The starting design was a 64-residue minibinder that laid two helices across a largely hydrophobic surface of its target, an SRPBCC family protein from Cyanophyceae. All structures and changes in binding described here were predicted by computer, and none was measured experimentally.

Target sequence: MLGTFQSSHLRIEVPATADQLREYLTQPAQLRQWLWPLQIQTTGDRLQVGDTFSSEFLWLKLEHRVELLTAERLVLVLRQAIEGWQEWSWGEGWVQSCIEGVTPLPLELGQTFLLWRLKSVLSETVAS

Starting design: LLRIVYEAMRAFFEGSYRDFRRKVAEAGEGANPDLNREEQEMFEQMFAQLREFEEQLDALEAAQ

Predicted starting complex, target first:
């Protein structure tokens, strides 16, 4: 099975501050709360430019390398299950994920599910 | 191979949807109406995208 080039951009509203979004997108402890059922392999407590980490689903592995990190953006180079890149951007009450790459996987479907997971976890935090 | 991925994703989405509906029922429909609507719309998108994935798999298997 050969991968095809796919591109998917999704922006959603979330009940979270920009600081909360930064924590949930750049700290492994917070990432693990919403990236479930993906398994995350990382060694630090906060992502930094140049860091690598992997996530796994079944036998599929996706390697991430942090290319850019600012207060409002995170750019990742992707390898293995997806060969491409992903950009997260966020602000007060919103988050956007843009993924482009070559993969046999349903990239848009995976993106929608993970953004729903993030929204769901952030919504539970507010409601409590 | 991809059929296994599809089956796993479908199972997770269906379980997640049941959990979502249970939480809405427990909190009451009027507790967070805008949030409940937004999450429901995302589930509808996910199930539509899952159906598209299944169609692609069926086409690939037919082309063997």

The binder's first helix ran past target Trp36, Pro37 and the stretch from Phe57 to Trp59. Its second followed the target helix bearing Leu109, Thr112, Phe113 and Trp116. Salt bridges joined binder Lys23 to target Glu124 and binder Glu38 to target Lys119.

## Mutant 1: F12I

Binder Phe12, in the first helix, rested against target Trp36, Pro37 and Phe57. With isoleucine there, the mutant was a better predicted binder and became the parent sequence. Ile12 kept those neighbors and also reached target Phe113, suggesting that a branched aliphatic group fitted among the target's rings more easily than another ring did.

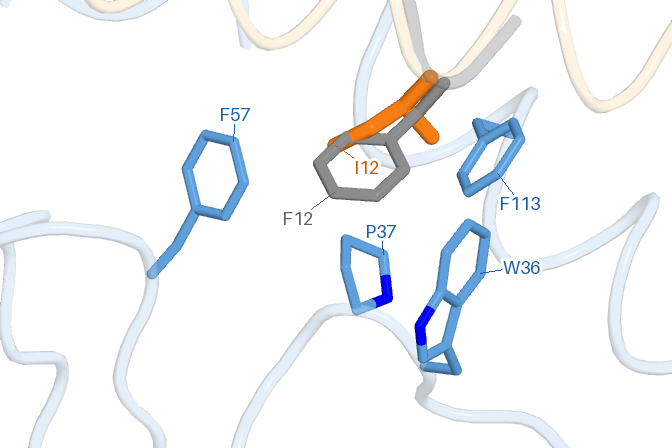
F12I with target Trp36, Pro37, Phe57 and Phe113, showing the old side chain in gray, the new one in orange and target residues in blue. The close-ups each come from a single predicted structure, whose polar contacts are dashed; the discussion ignores those that don't recur across predictions.

## Mutant 2: L1S

Leu1, in the loop at the binder's N-terminus, lay against target Trp59. Computed binding went up sharply with serine, and the mutation was carried forward. Ser1 only grazed Trp59, while binder Val5 gained contact with target Leu60, and binder Leu60 with target Met1. Removing a bulky hydrophobic group may have let the surrounding interface settle more closely.

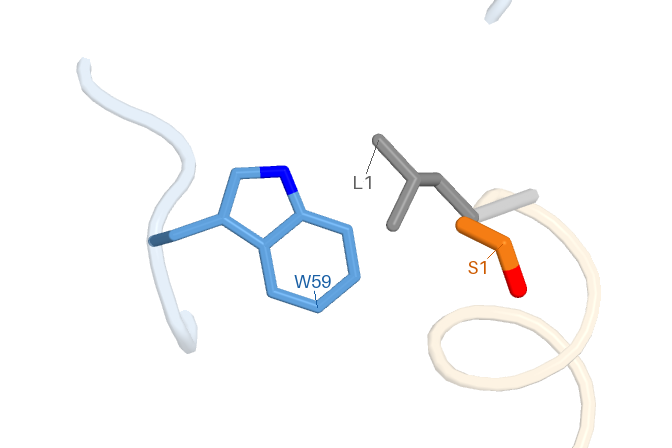
L1S beside target Trp59.

## Mutant 3: F13V

Binder Phe13, in the first helix, leaned on target Leu109 and Phe113. The valine mutant ranked better, so F13V joined F12I and L1S in the parent sequence. Val13 made only light contact with the same residues, binder Gln45 lost touch with target Thr112, and binder Glu52 came near the like-charged target Glu108. These contacts did not explain the gain, though the larger ring may have crowded the site.

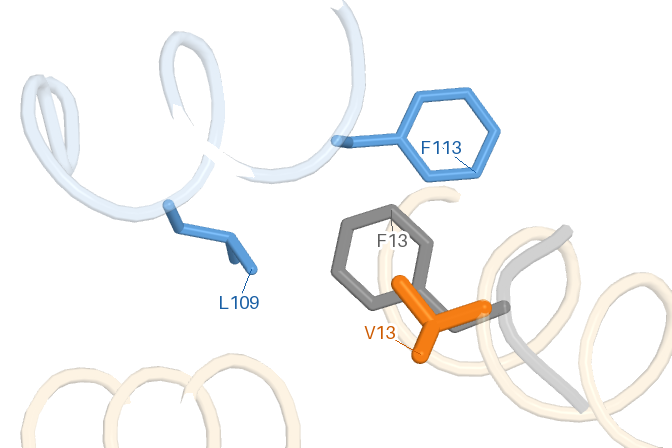
F13V with target Leu109 and Phe113.

## Mutant 4: V5I

Early in the first helix, binder Val5 touched target Trp59 and Leu60. Isoleucine left computed binding about the same and was not kept. Ile5 also reached target Phe57 and Leu58, and binder Leu2 met target Pro104, but valine apparently already supplied enough hydrophobic surface.

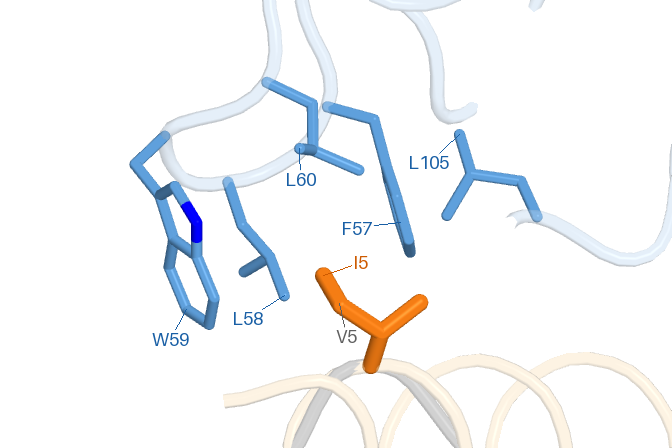
V5I among target Phe57, Leu58, Trp59, Leu60 and Leu105.

## Mutant 5: K23N

Binder Lys23 formed a salt bridge from the first helix to target Glu124. The asparagine mutant ranked level with the parent sequence, which stayed in place. Asn23 had no consistent target partner, so the bridge probably contributed little, as is common for charge pairs exposed to water.

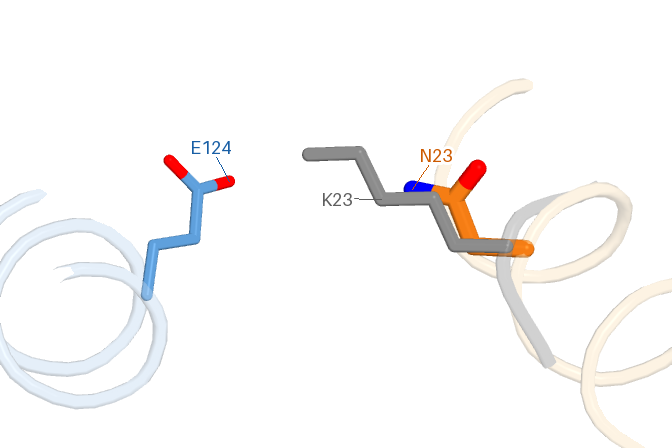
K23N and target Glu124.

## Mutant 6: S16R

Binder Ser16, in the first helix, sat against target Trp116. Arginine was predicted to weaken binding and was dropped. Arg16 contacted target Trp36, Phe113 and Trp116 but brought its positive charge near target Arg117, and binder Met42 lost contact with target Ile12. Repulsion, crowding or both may have outweighed the added contact.

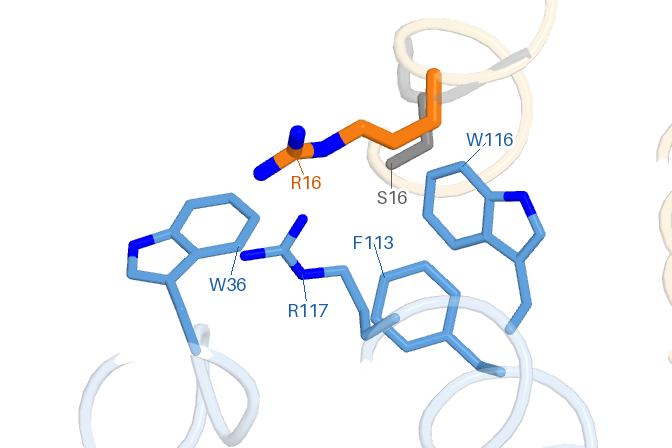
S16R with target Trp36, Phe113, Trp116 and Arg117.

## Mutant 7: F53Y

In the second helix, binder Phe53 lay on target Pro106. Tyrosine made little difference to predicted binding, and the parent sequence was retained. Tyr53 touched target Leu105 and Pro106 and hydrogen-bonded to the backbone of target Pro104, while binder Leu2 traded target Met1 for Pro104. The new bond may only have repaid the cost of taking the hydroxyl out of water.

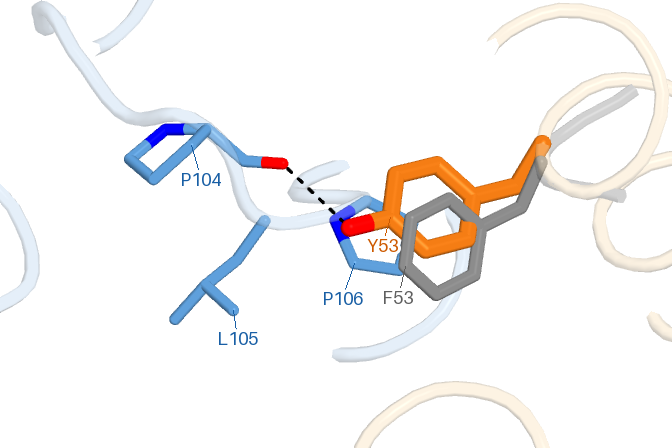
F53Y beside target Pro104, Leu105 and Pro106.

## Mutant 8: S1D

The binder's terminal Ser1 made glancing contact with target Trp59. The aspartate mutant ranked about the same and was set aside. Asp1 brushed Trp59 just as lightly, consistent with a position that suited small polar residues, whether neutral or acidic.

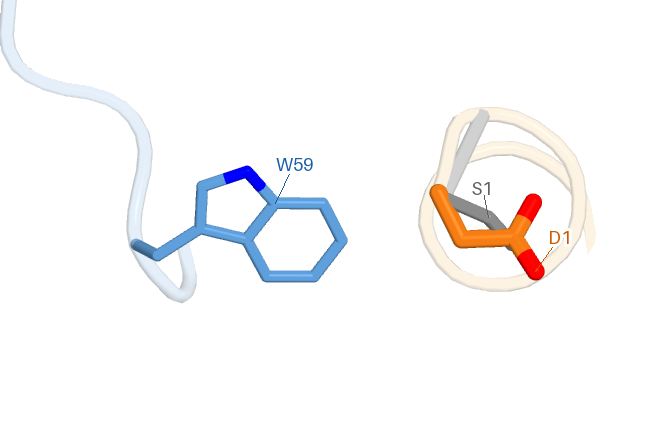
S1D next to target Trp59.

## Mutant 9: L2V

Binder Leu2, at the start of the first helix, contacted target Met1. Computed binding held steady with valine, so leucine stayed. Val2 touched target Met1 and Pro104, binder Val5 gained target Phe57 and Leu105, and binder Leu35 met target Ser123. These were probably minor adjustments of much the same fit.

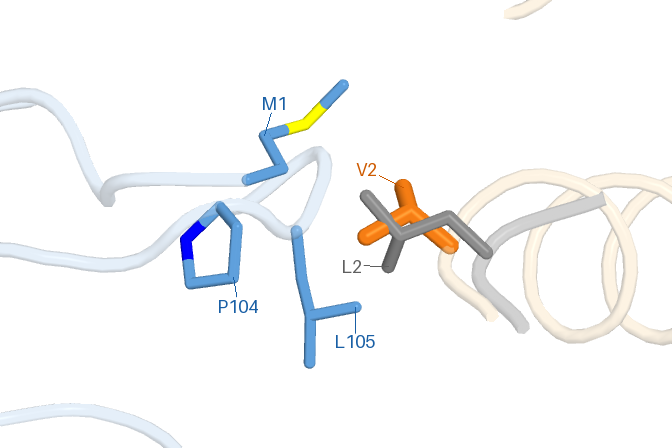
L2V with target Met1, Pro104 and Leu105.

## Mutant 10: R10A

Binder Arg10, in the first helix, had no lasting contact with the target. The alanine mutant was neither a better nor a poorer predicted binder and was not adopted. Ala10 also stayed clear of the target, which likely explained why losing the charge mattered so little.

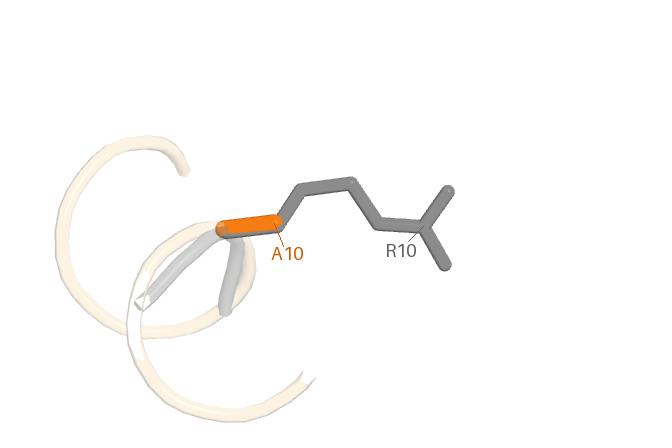
R10A, with no target residue near enough to be drawn.

## Mutant 11: F43Y

Binder Phe43, in the second helix, pressed against target Trp116. Computed binding went down steeply with tyrosine, and the mutation was discarded. Tyr43 had no stable target contact. Binder Ser16 also lost Trp116 and binder Met9 lost target Leu109, while binder Glu38 moved onto Trp116 and binder Gln49 hydrogen-bonded to the Leu109 backbone. The hydroxyl may have been hard to accommodate in a snug nonpolar space, shifting both helices.

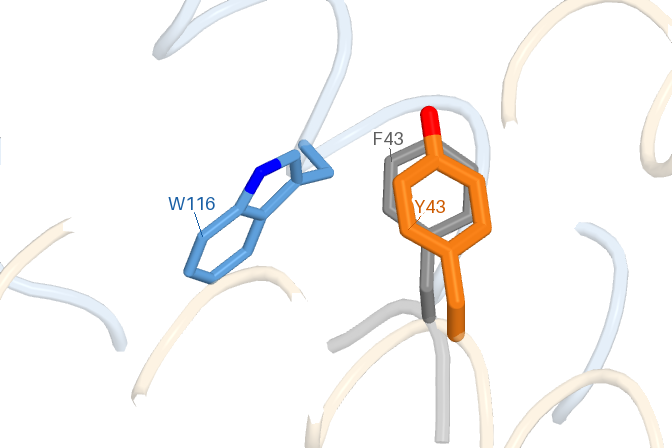
F43Y and target Trp116.

## Mutant 12: M9I

From the first helix, binder Met9 reached target Phe57, Pro106 and Leu109. The isoleucine mutant ranked alongside the parent sequence and did not replace it. Ile9 held the same partners, and binder Leu35 picked up target Ser123. Hydrophobic character seemed to matter more here than exact shape.

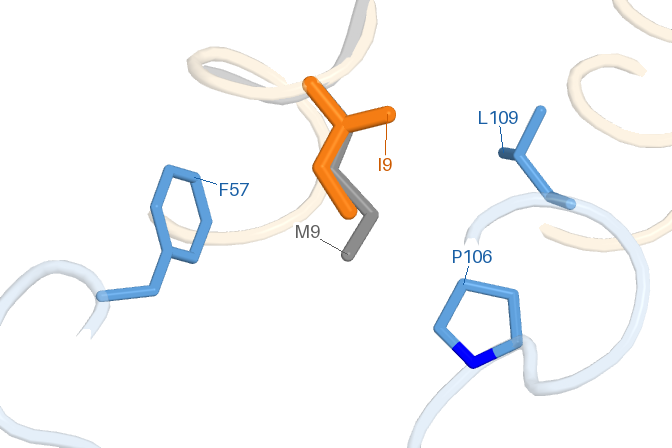
M9I among target Phe57, Pro106 and Leu109.

## Mutant 13: I4W

Binder Ile4, in the first helix, rested on target Trp59. Predicted binding was essentially unchanged with tryptophan, which was not kept. Trp4 gave up Trp59 and only skimmed target Leu58, while binder Ala8 gained Leu58 and binder Leu2 gained target Pro104. The original contact was apparently dispensable, or the new ones made up for it.

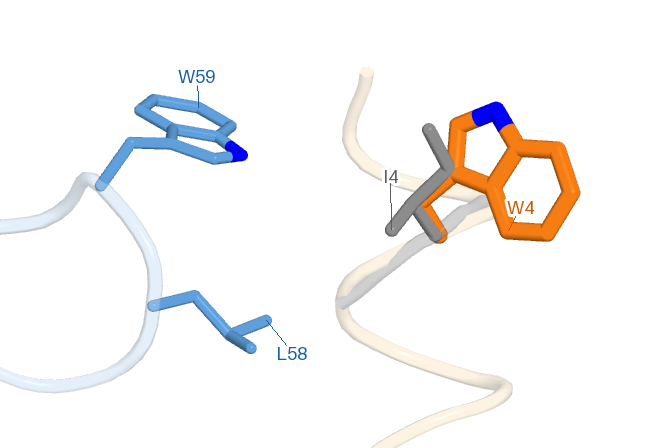
I4W beside target Leu58 and Trp59.

## Mutant 14: V13E

Binder Val13 lay just within reach of target Leu109 and Phe113. The glutamate mutant was a far poorer predicted binder, so valine remained. No reliable bound arrangement emerged, leaving its contacts unknown. A plausible cause was the cost of burying a negative charge against a hydrophobic patch.

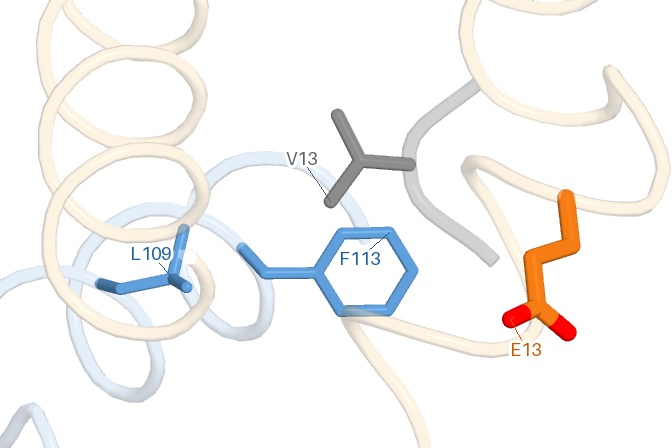
V13E laid onto the pose of the parent sequence, with target Leu109 and Phe113.

## Mutant 15: Q56R

Binder Gln56, late in the second helix, had no regular partner on the target. With arginine the mutant ranked about the same, and the parent sequence stood. Arg56 made faint contact with target Thr4, Gln6 and Pro104, probably too little to matter.

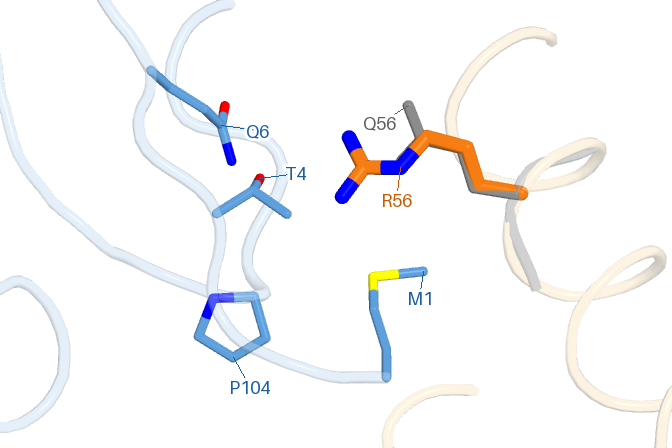
Q56R with target Met1, Thr4, Gln6 and Pro104.

## Mutant 16: F53T

This mutation put threonine in place of binder Phe53, whose ring met target Pro106. Computed binding stayed about level, and the mutation was not carried forward. Thr53 still touched Pro106, binder Leu2 switched from target Met1 to Pro104, and binder Leu35 reached target Ser123. Together with F53Y, this suggested that the position tolerated a ring without needing one.

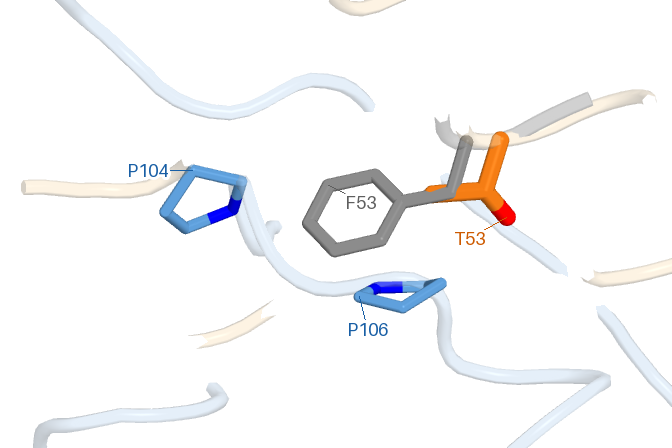
F53T beside target Pro104 and Pro106.

## The final design

The best design overall was mutant 3, which carried L1S, F12I and F13V. It ranked far better than the starting design, and its interface was predicted with confidence.

Final sequence: SLRIVYEAMRAIVEGSYRDFRRKVAEAGEGANPDLNREEQEMFEQMFAQLREFEEQLDALEAAQ

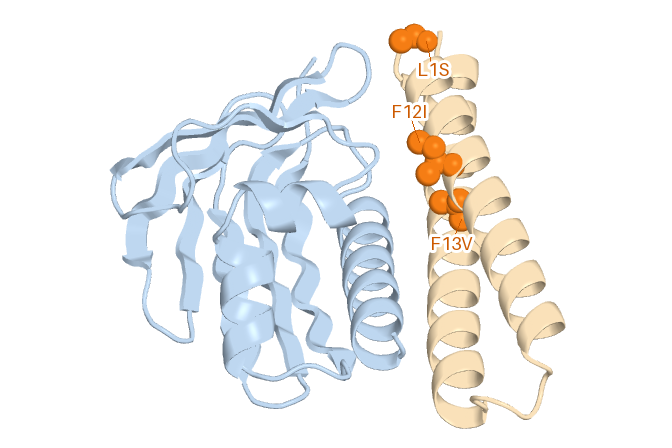
The whole final complex, with the target in pale blue, the binder in pale orange and side chains that differ from the start as orange spheres.

## What the predictions favored

The modelled interface rested on hydrophobic side chains from both binder helices. On the first, Val5, Met9 and Ile12 covered the target surface around Trp36, Phe57, Trp59 and Leu109. On the second, Met42, Phe43 and Met46 gathered around target Trp116. Binder Glu39 hydrogen-bonded to Trp116, binder Gln49 did so to target Thr112, and binder Glu38 paired with target Lys119. Of these second-helix residues, only Phe43 was tested by mutation.

The predictions favored a small polar residue over leucine at binder position 1, branched aliphatic residues over phenylalanine at 12 and 13, a small residue such as serine at 16, and phenylalanine at 43. Positions 5 and 9 accepted similar hydrophobic residues, and 2, 4, 10, 23, 53 and 56 tolerated the mutations tried. Extra contacts alone did not ensure stronger computed binding. The features to avoid were a negative charge at 13 facing target Leu109 and Phe113, a long positive side chain at 16 near target Arg117, and a hydroxyl on the ring at 43 beside target Trp116.